# Designed contacts with a fructose-specific PTS IIC/IIA protein

The target is the PTS system, fructose-specific IIC component/PTS system, nitrogen regulatory IIA component, from Fibrobacterota; the sequence shown may be one domain of it.

Target sequence: MRLSERFVDNCIIINSSSTTKEAILNELVDTLCSAYKLEHRNEIFDAVWSREQSRSTGIGCGLAVPHAKIDYVDRMCMVAATIENGLDFASFDGEPVYLIILIVSPGNTVGPHLKALSSVSRLLADGGVRKDLIASKDPSEFLTILKAAEDKYL

Starting binder, a 77-residue minibinder: MSYPEELKMIINEKEREFKRLAKSKKVRAKRKELKKLINRIDKYIKEAKKEHKEKEYAKSMSLVESVVMYLQILAAQ

Every structure and every binding outcome below is a structure prediction model's presumably reasonable guess, not a laboratory measurement.

## The end of helix 3, near I59 and S121

Round 1 makes the mutation Y70F in helix 3 of the binder. The Y70F variant's predicted affinity for the target is about the same, so the starting design remains the current lead. Y70 sits against the target's I59, G60, F92 and D93. F70 keeps the first three of these and loses D93, while binder residue Y3 loses its contact with V110 on the target. The two side chains differ only by a hydroxyl group. No hydrogen bond is seen from that hydroxyl in the lead, which may be why its removal matters little; the aromatic ring is what meets the target here.

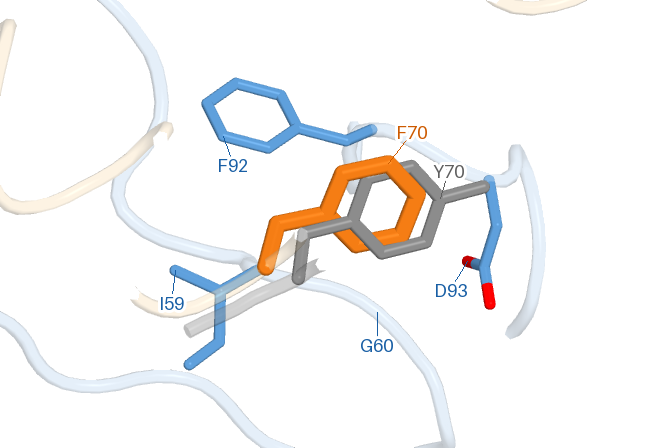
Close-up of Y70F, with the old side chain in gray, the new one in orange and target residues I59, G60, F92 and D93 in blue. Only one of the repeated predictions is pictured each time, with dashes for its possible hydrogen bonds; the description keeps to bonds found in a majority of the models.

Round 2 makes Q72N, also in helix 3 and again on the starting design. Predicted result against the current lead: better. Q72N is carried forward. Q72 forms a hydrogen bond with the target's S121. The N72 side chain keeps a bond to S121 and adds one to that residue's backbone, and nearby M69 of the binder gains a contact with V120. Both side chains end in the same amide group, but asparagine is shorter. The likely inference is that the shorter side chain places the amide better beside S121.

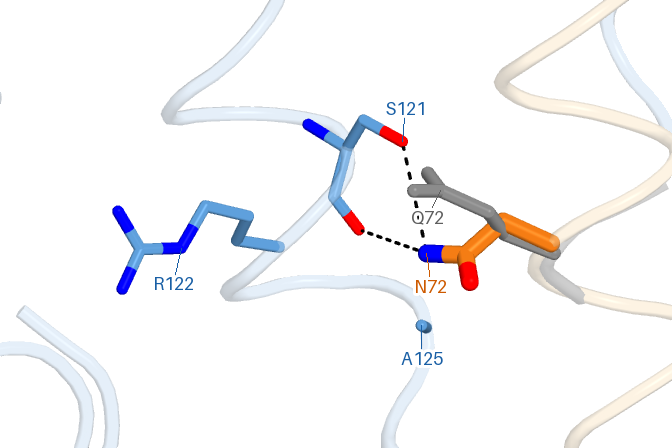
Close-up of Q72N beside target residues S121, R122 and A125.

## The edge along V110

Round 3 makes Y3L, near the start of helix 1. Relative to the current lead, Y3L is predicted to make the interaction with the target stronger, and it joins Q72N in the new lead. The contacts at the site do not show why. Y3 only grazes the target's V110, and L3 has no lasting contact with the target at all. Elsewhere, S66 of the binder gains a hydrogen bond to R51 of the target, while E54 loses its contact with V110. Leucine is smaller than tyrosine and has no hydroxyl, but nothing here ties the gain to either property.

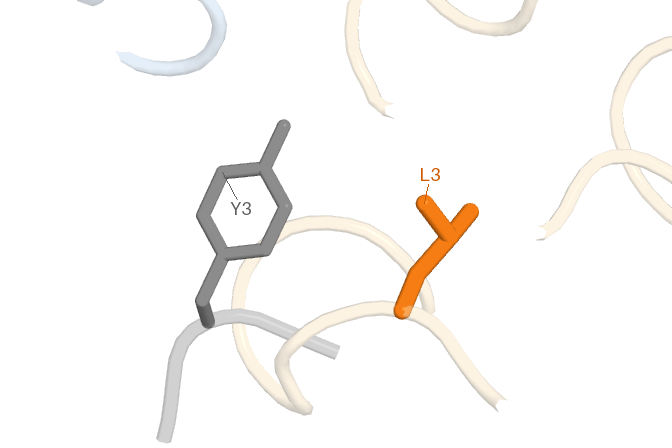
Close-up of Y3L, with the old binder laid onto the new pose and no target residue close enough to be drawn.

Round 4 makes E54R in helix 2, reversing the charge of the side chain. The E54R variant's affinity for the target is predicted to decrease, and the lead is unchanged. Glutamate and arginine alike make only a slight contact with V110, so the contacts leave the loss unexplained. Charge offers a tentative reason: in the starting design E54 pairs with the target's K69, a positive residue that an arginine would repel. That pairing is not seen in the current lead, so this remains a guess.

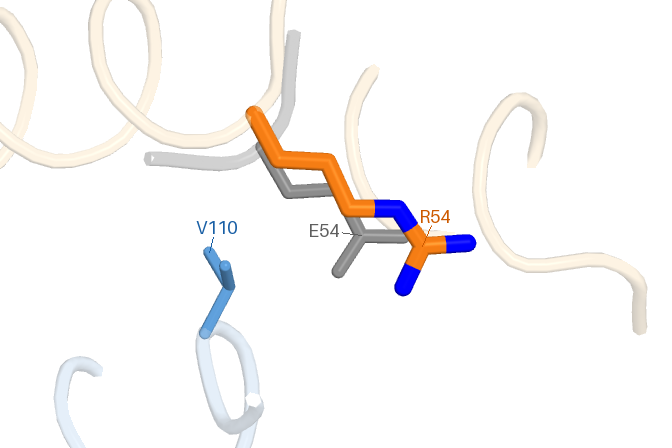
Close-up of E54R beside target residue V110.

## Between F92 and V110

Round 5 makes S66D in the middle of helix 3. Predicted result against the current lead: far worse. The lead stays as it was. S66 forms a hydrogen bond with R51 and rests against F92, both on the target. D66 forms salt bridges with R51 and R55 instead, but gives up F92. Around it, S62 of the binder exchanges a hydrogen bond to H67 for one to R55, and M69 loses V120. Two new salt bridges look attractive on paper, yet the prediction goes firmly the other way. A plausible reason is that a full negative charge is poorly suited to a spot beside the aromatic F92, where a small, neutral serine fits.

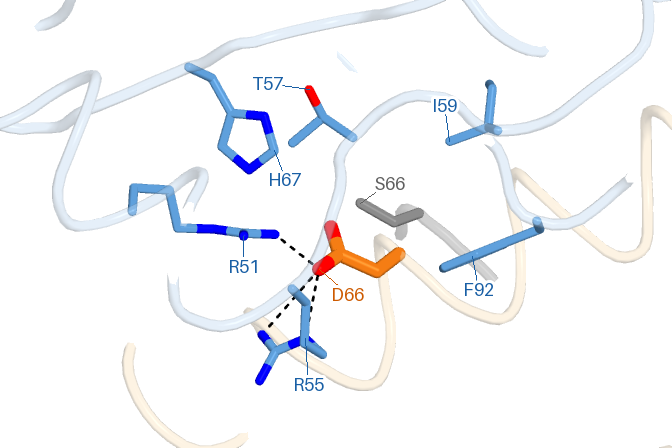
Close-up of S66D among target residues R51, R55, T57, I59, H67 and F92.

Round 6 makes L7S in helix 1. Relative to the current lead, L7S is predicted to make the interaction with the target weaker, and it is not kept. L7 lies against V110 of the target. S7 makes only a faint contact there, and A58 in helix 3 of the binder loses V110 as well. Serine is smaller and more polar than leucine, so the loss of greasy surface against the valine probably explains the result.

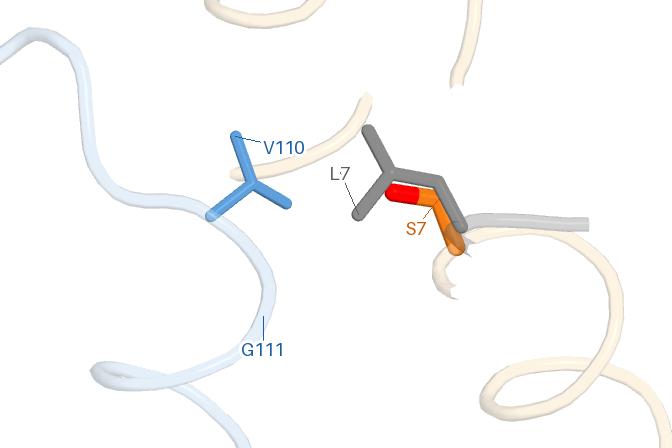
Close-up of L7S near target residues V110 and G111.

Round 7 makes Y57W in helix 3, exchanging one aromatic side chain for a larger one. The Y57W variant's affinity for the target is predicted to decrease, and the lead stands. Y57 contacts both V110 and L114 of the target. W57 keeps only a light touch on V110 and loses L114, and A58 again loses V110. The bulkier tryptophan seems not to fit the space that tyrosine fills, so more aromatic surface does not bring more contact.

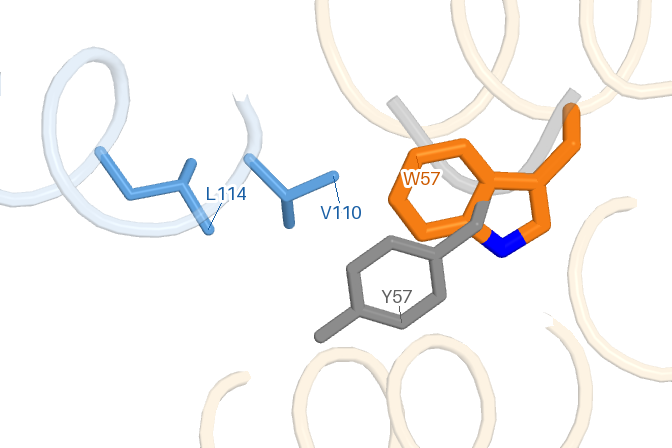
Close-up of Y57W near target residues V110 and L114.

Round 8 returns to position 7 with L7D. Predicted result against the current lead: far worse. L7 is retained. As with serine, the contact with V110 shrinks to almost nothing. Here the binder's E6 also loses its salt bridge with K115 on the target, and M69 loses V120, although S62 gains a contact with R51 and I73 gains one with I59. Aspartate is both small and charged. Since serine is predicted to be merely worse, the added charge beside a hydrophobic valine is a likely source of the larger drop.

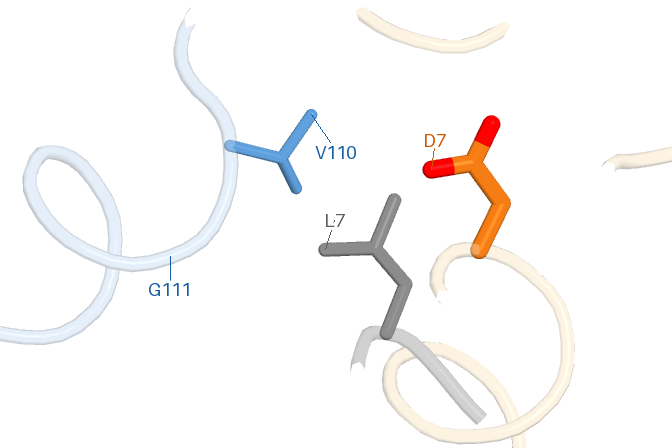
Close-up of L7D near target residues V110 and G111.

## Helix 3 facing L117 and S121

Round 9 makes E65R, a charge reversal in helix 3. Relative to the current lead, E65R is predicted to make the interaction with the target far weaker, and it is set aside. In the lead, E65 lies along the target's L117. With R65 the model cannot settle on a reliable placement of the binder, so there are no new contacts to interpret. Arginine is longer than glutamate and carries the opposite charge, and either difference could be responsible.

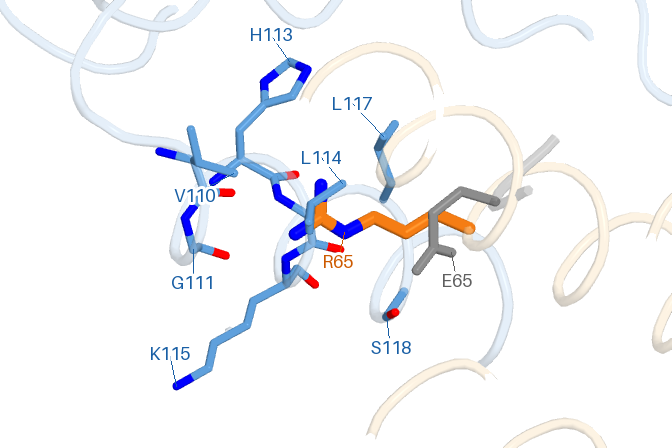
Close-up of E65R, with the variant laid onto the earlier design's pose and target residues V110, G111, H113, L114, K115, L117 and S118 drawn.

Round 10 makes N72E at the position changed in round 2. The N72E variant's affinity for the target is predicted to decrease sharply, and N72 stays in the lead. The N72 side chain bonds both to S121 and to its backbone. E72 keeps a bond to S121 and rests against it, but the bond to the backbone is gone. Gains nearby, including contacts from the binder's I73 to I59 and A125, do not rescue the prediction. Glutamate replaces a neutral amide with a longer, negatively charged group, which appears to suit this site badly.

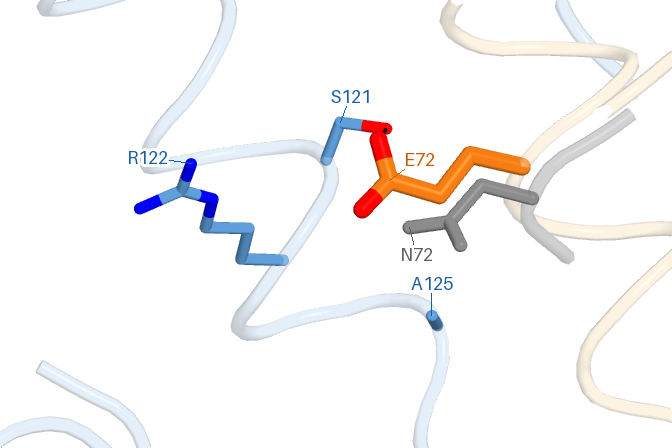
Close-up of N72E beside target residues S121, R122 and A125.

## The loop at R55

Round 11 makes Y44W in helix 2. Predicted result against the current lead: about equivalent. The lead does not change. Y44 makes slight contact with R55, in a loop of the target, and W44 lies against it more fully. The larger aromatic surface therefore adds contact without a clear predicted gain, perhaps because this one arginine is all that either side chain meets.

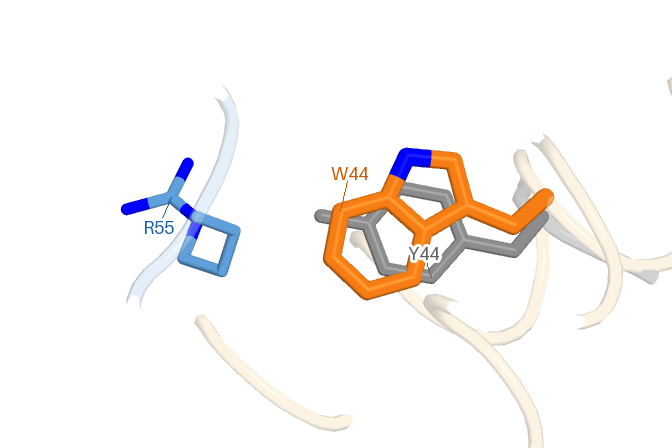
Close-up of Y44W beside target residue R55.

Round 12 makes L63W in helix 3, on the same side of the interface. Relative to the current lead, L63W is predicted to make the interaction with the target neither clearly stronger nor clearly weaker, and L63 is kept. L63 lightly contacts R51 and R55; W63 rests more firmly on R55. At the same time, S66 of the binder loses its hydrogen bond to R51. The added aromatic surface and the lost bond may offset each other, though the contacts cannot prove it.

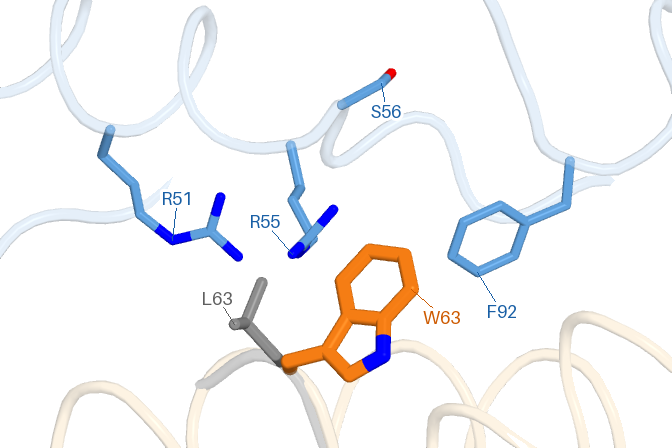
Close-up of L63W near target residues R51, R55, S56 and F92.

## L117, S121 and L114

Round 13 makes E65D, which keeps the negative charge but shortens the side chain. The E65D variant's affinity for the target is predicted to decrease sharply, so E65 stays. D65 still contacts L117. Elsewhere S62 gains a contact with R51 and M69 loses one with V120, changes that seem too small to account for the outcome. The remaining difference is length, so the shorter reach of aspartate is the likeliest reason. With the result for arginine, this suggests that negative charge alone is not enough at position 65.

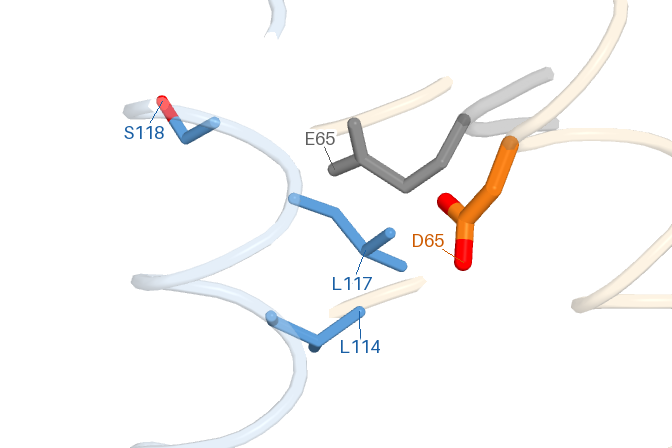
Close-up of E65D near target residues L114, L117 and S118.

Round 14 makes N72Q, which restores the starting residue at position 72 within the current lead. Predicted result against the current lead: worse. N72 is kept. Q72 still bonds to S121 but loses the bond to that residue's backbone, and M69 loses V120. This mirrors round 2 and gives the same answer with Y3L present. Glutamine has the right amide on a longer side chain, so the extra length seems to be the drawback.

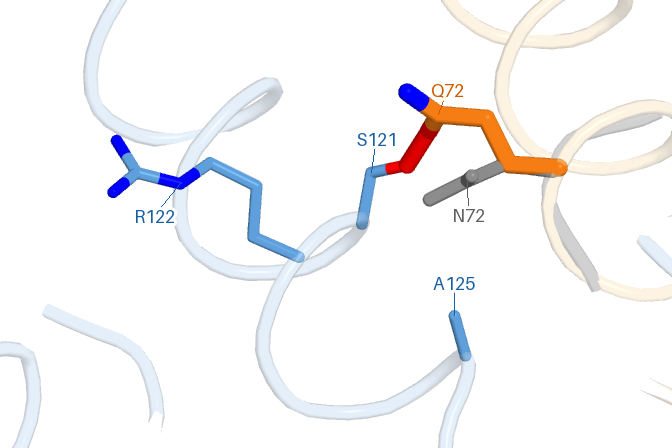
Close-up of N72Q beside target residues S121, R122 and A125.

Round 15 makes M61L in helix 3. Relative to the current lead, M61L is predicted to make the interaction with the target weaker, and it is not adopted. Both methionine and leucine rest against the target's L114. The visible losses are elsewhere in the binder: E6 loses its salt bridge with K115, K14 its hydrogen bond to S118, and Y57 its contact with V110. Leucine is hydrophobic too, but shorter and branched, and may support the surrounding contacts less well.

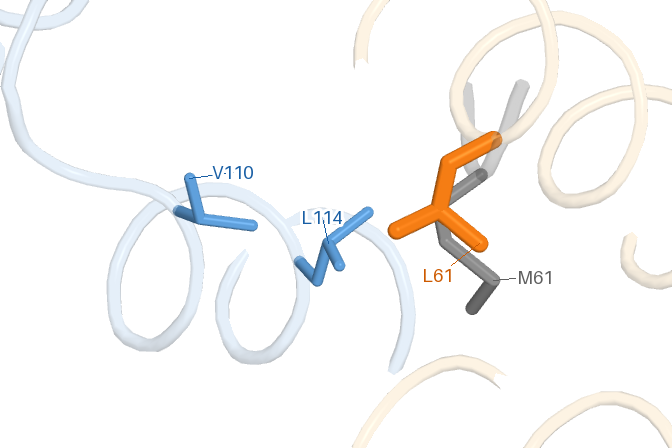
Close-up of M61L near target residues V110 and L114.

Round 16 makes I10N in helix 1, on the same patch. The I10N variant's affinity for the target is predicted to decrease, and I10 remains. Both side chains contact L114, while E6 again loses its salt bridge with K115. Asparagine is polar where isoleucine is hydrophobic, which makes it a poorer partner for a leucine even when the two still touch.

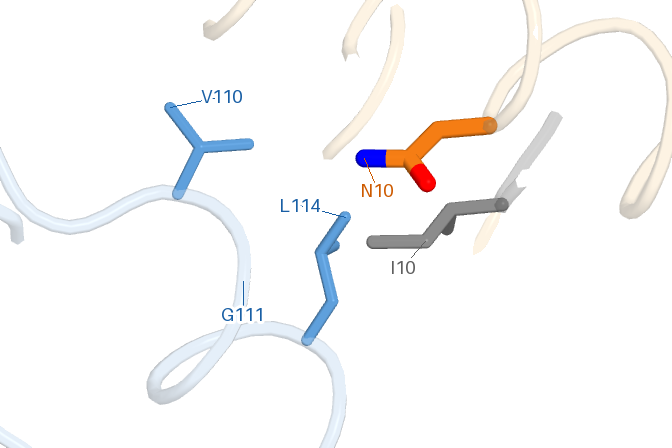
Close-up of I10N near target residues V110, G111 and L114.

## F92 and the start of helix 1

Round 17 makes L37Q in helix 2. Predicted result against the current lead: far better. L37Q is carried forward with Q72N and Y3L. L37 only brushes R55 and F92 of the target, while Q37 lies against F92. The whole binder also shifts its pose. L3 now reaches N108 and V110, and E6 contacts V110. In exchange, E6 loses its salt bridge with K115, K14 loses its hydrogen bond to S118, and R40 moves away from the like charge of R55. So much moves together that the gain cannot be pinned on the glutamine's own contact. The new arrangement as a whole may be what is favored.

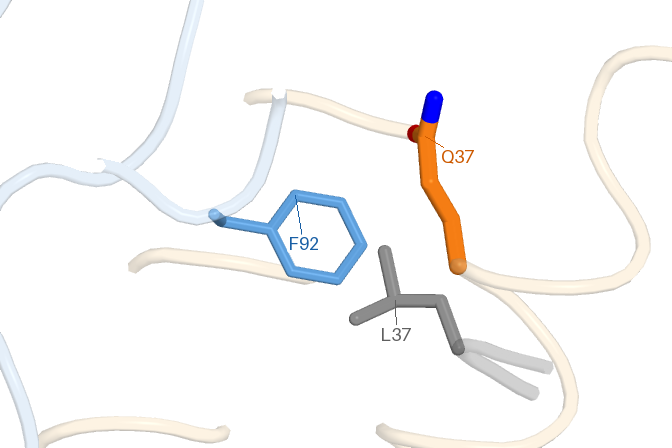
Close-up of L37Q, with the old binder laid onto the new pose and target residue F92 drawn.

Round 18 makes Y70F again, now in the shifted pose. Relative to the current lead, Y70F is predicted to make the interaction with the target neither clearly stronger nor clearly weaker, and Y70 stays. Tyrosine and phenylalanine both contact I59 and F92. Q37 loses its contact with F92, yet the prediction hardly moves, another sign that this contact alone may not explain round 17. As in round 1, the ring appears to matter more than the hydroxyl.

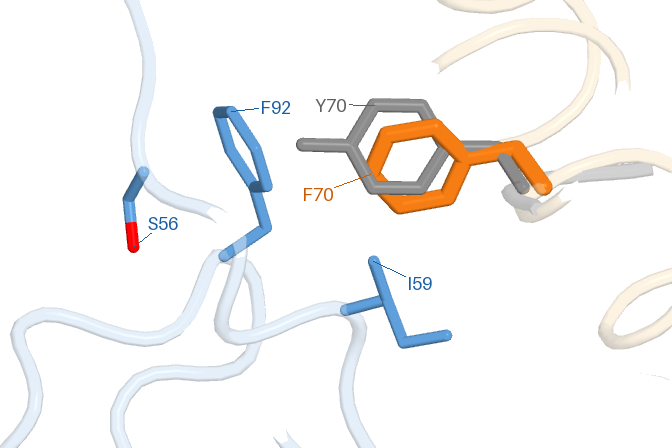
Close-up of Y70F near target residues S56, I59 and F92.

Round 19 makes E6D in helix 1, shortening the side chain while keeping its charge. The E6D variant's affinity for the target is predicted to decrease sharply, and E6 is retained. In the lead, E6 rests against V110 and its side chain bonds to the backbone of G111. D6 has no stable contact with the target, and the pose shifts once more: L3 loses N108 and V110, and Q37 loses F92, while K14 regains its bond to S118 and Y57 its contact with V110. Aspartate is probably too short to hold the place glutamate occupies.

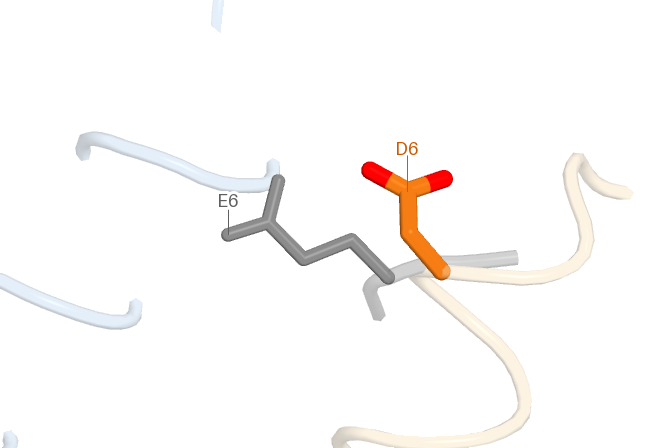
Close-up of E6D, with the old binder laid onto the new pose and no target residue close enough to be drawn.

## The best design and what this target wants

The best design overall is the starting binder with Q72N, Y3L and L37Q, and it is predicted to bind far better than the start.

Final binder: MSLPEELKMIINEKEREFKRLAKSKKVRAKRKELKKQINRIDKYIKEAKKEHKEKEYAKSMSLVESVVMYLNILAAQ

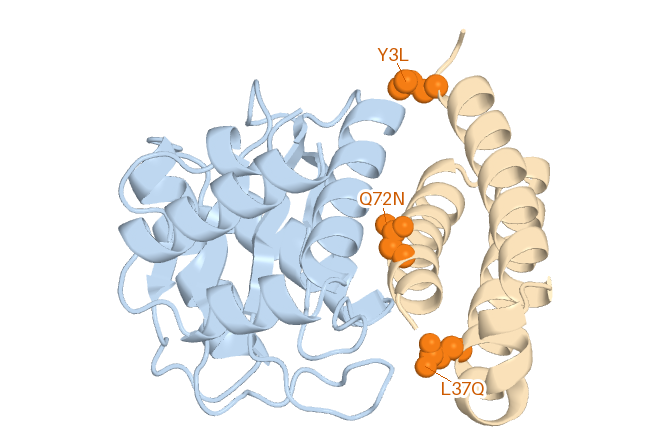
The whole final complex, with the target in pale blue, the binder in pale orange and the side chains that differ from the start as orange spheres.

The predictions favor a binder whose helices 1 and 3 cover the target's V110, L114 and L117, with helix 3 running on to S121 and helix 2 reaching F92 and R55.

On the V110 and L114 patch, they favor hydrophobic side chains at binder positions 7 and 10, methionine over leucine at 61, and tyrosine over tryptophan at 57. Polar replacements at 7 and 10 are predicted to weaken binding, and a charge at 7 does so most. Leucine at 3 is favored over tyrosine, though its contacts with N108 and V110 appear only after the later shift in pose.

Two glutamates look demanding. In the final model, E65 pairs with R51 and bonds to H67 and H113, while E6 bonds to the backbone of G111. Aspartate is predicted to be far worse at both positions, and so is arginine at 65, so length matters as well as charge. Arginine at 54 is also best avoided, though the reason is less clear.

At 72, a short, neutral amide is favored: asparagine over glutamine, and both over glutamate. Position 66 favors a small polar serine over aspartate, despite the arginines nearby. Position 70 wants an aromatic ring, with or without the hydroxyl. Positions 44 and 63 accept tryptophan without a clear gain, so extra bulk near R55 is not a dependable route to improvement.

Glutamine at 37 comes with the largest predicted gain, but also with a change of pose, so the lesson is tied to this binder's arrangement and is not a general rule for meeting F92. Across the interface, the predictions favor matching size and polarity to each site over simply adding charge or surface.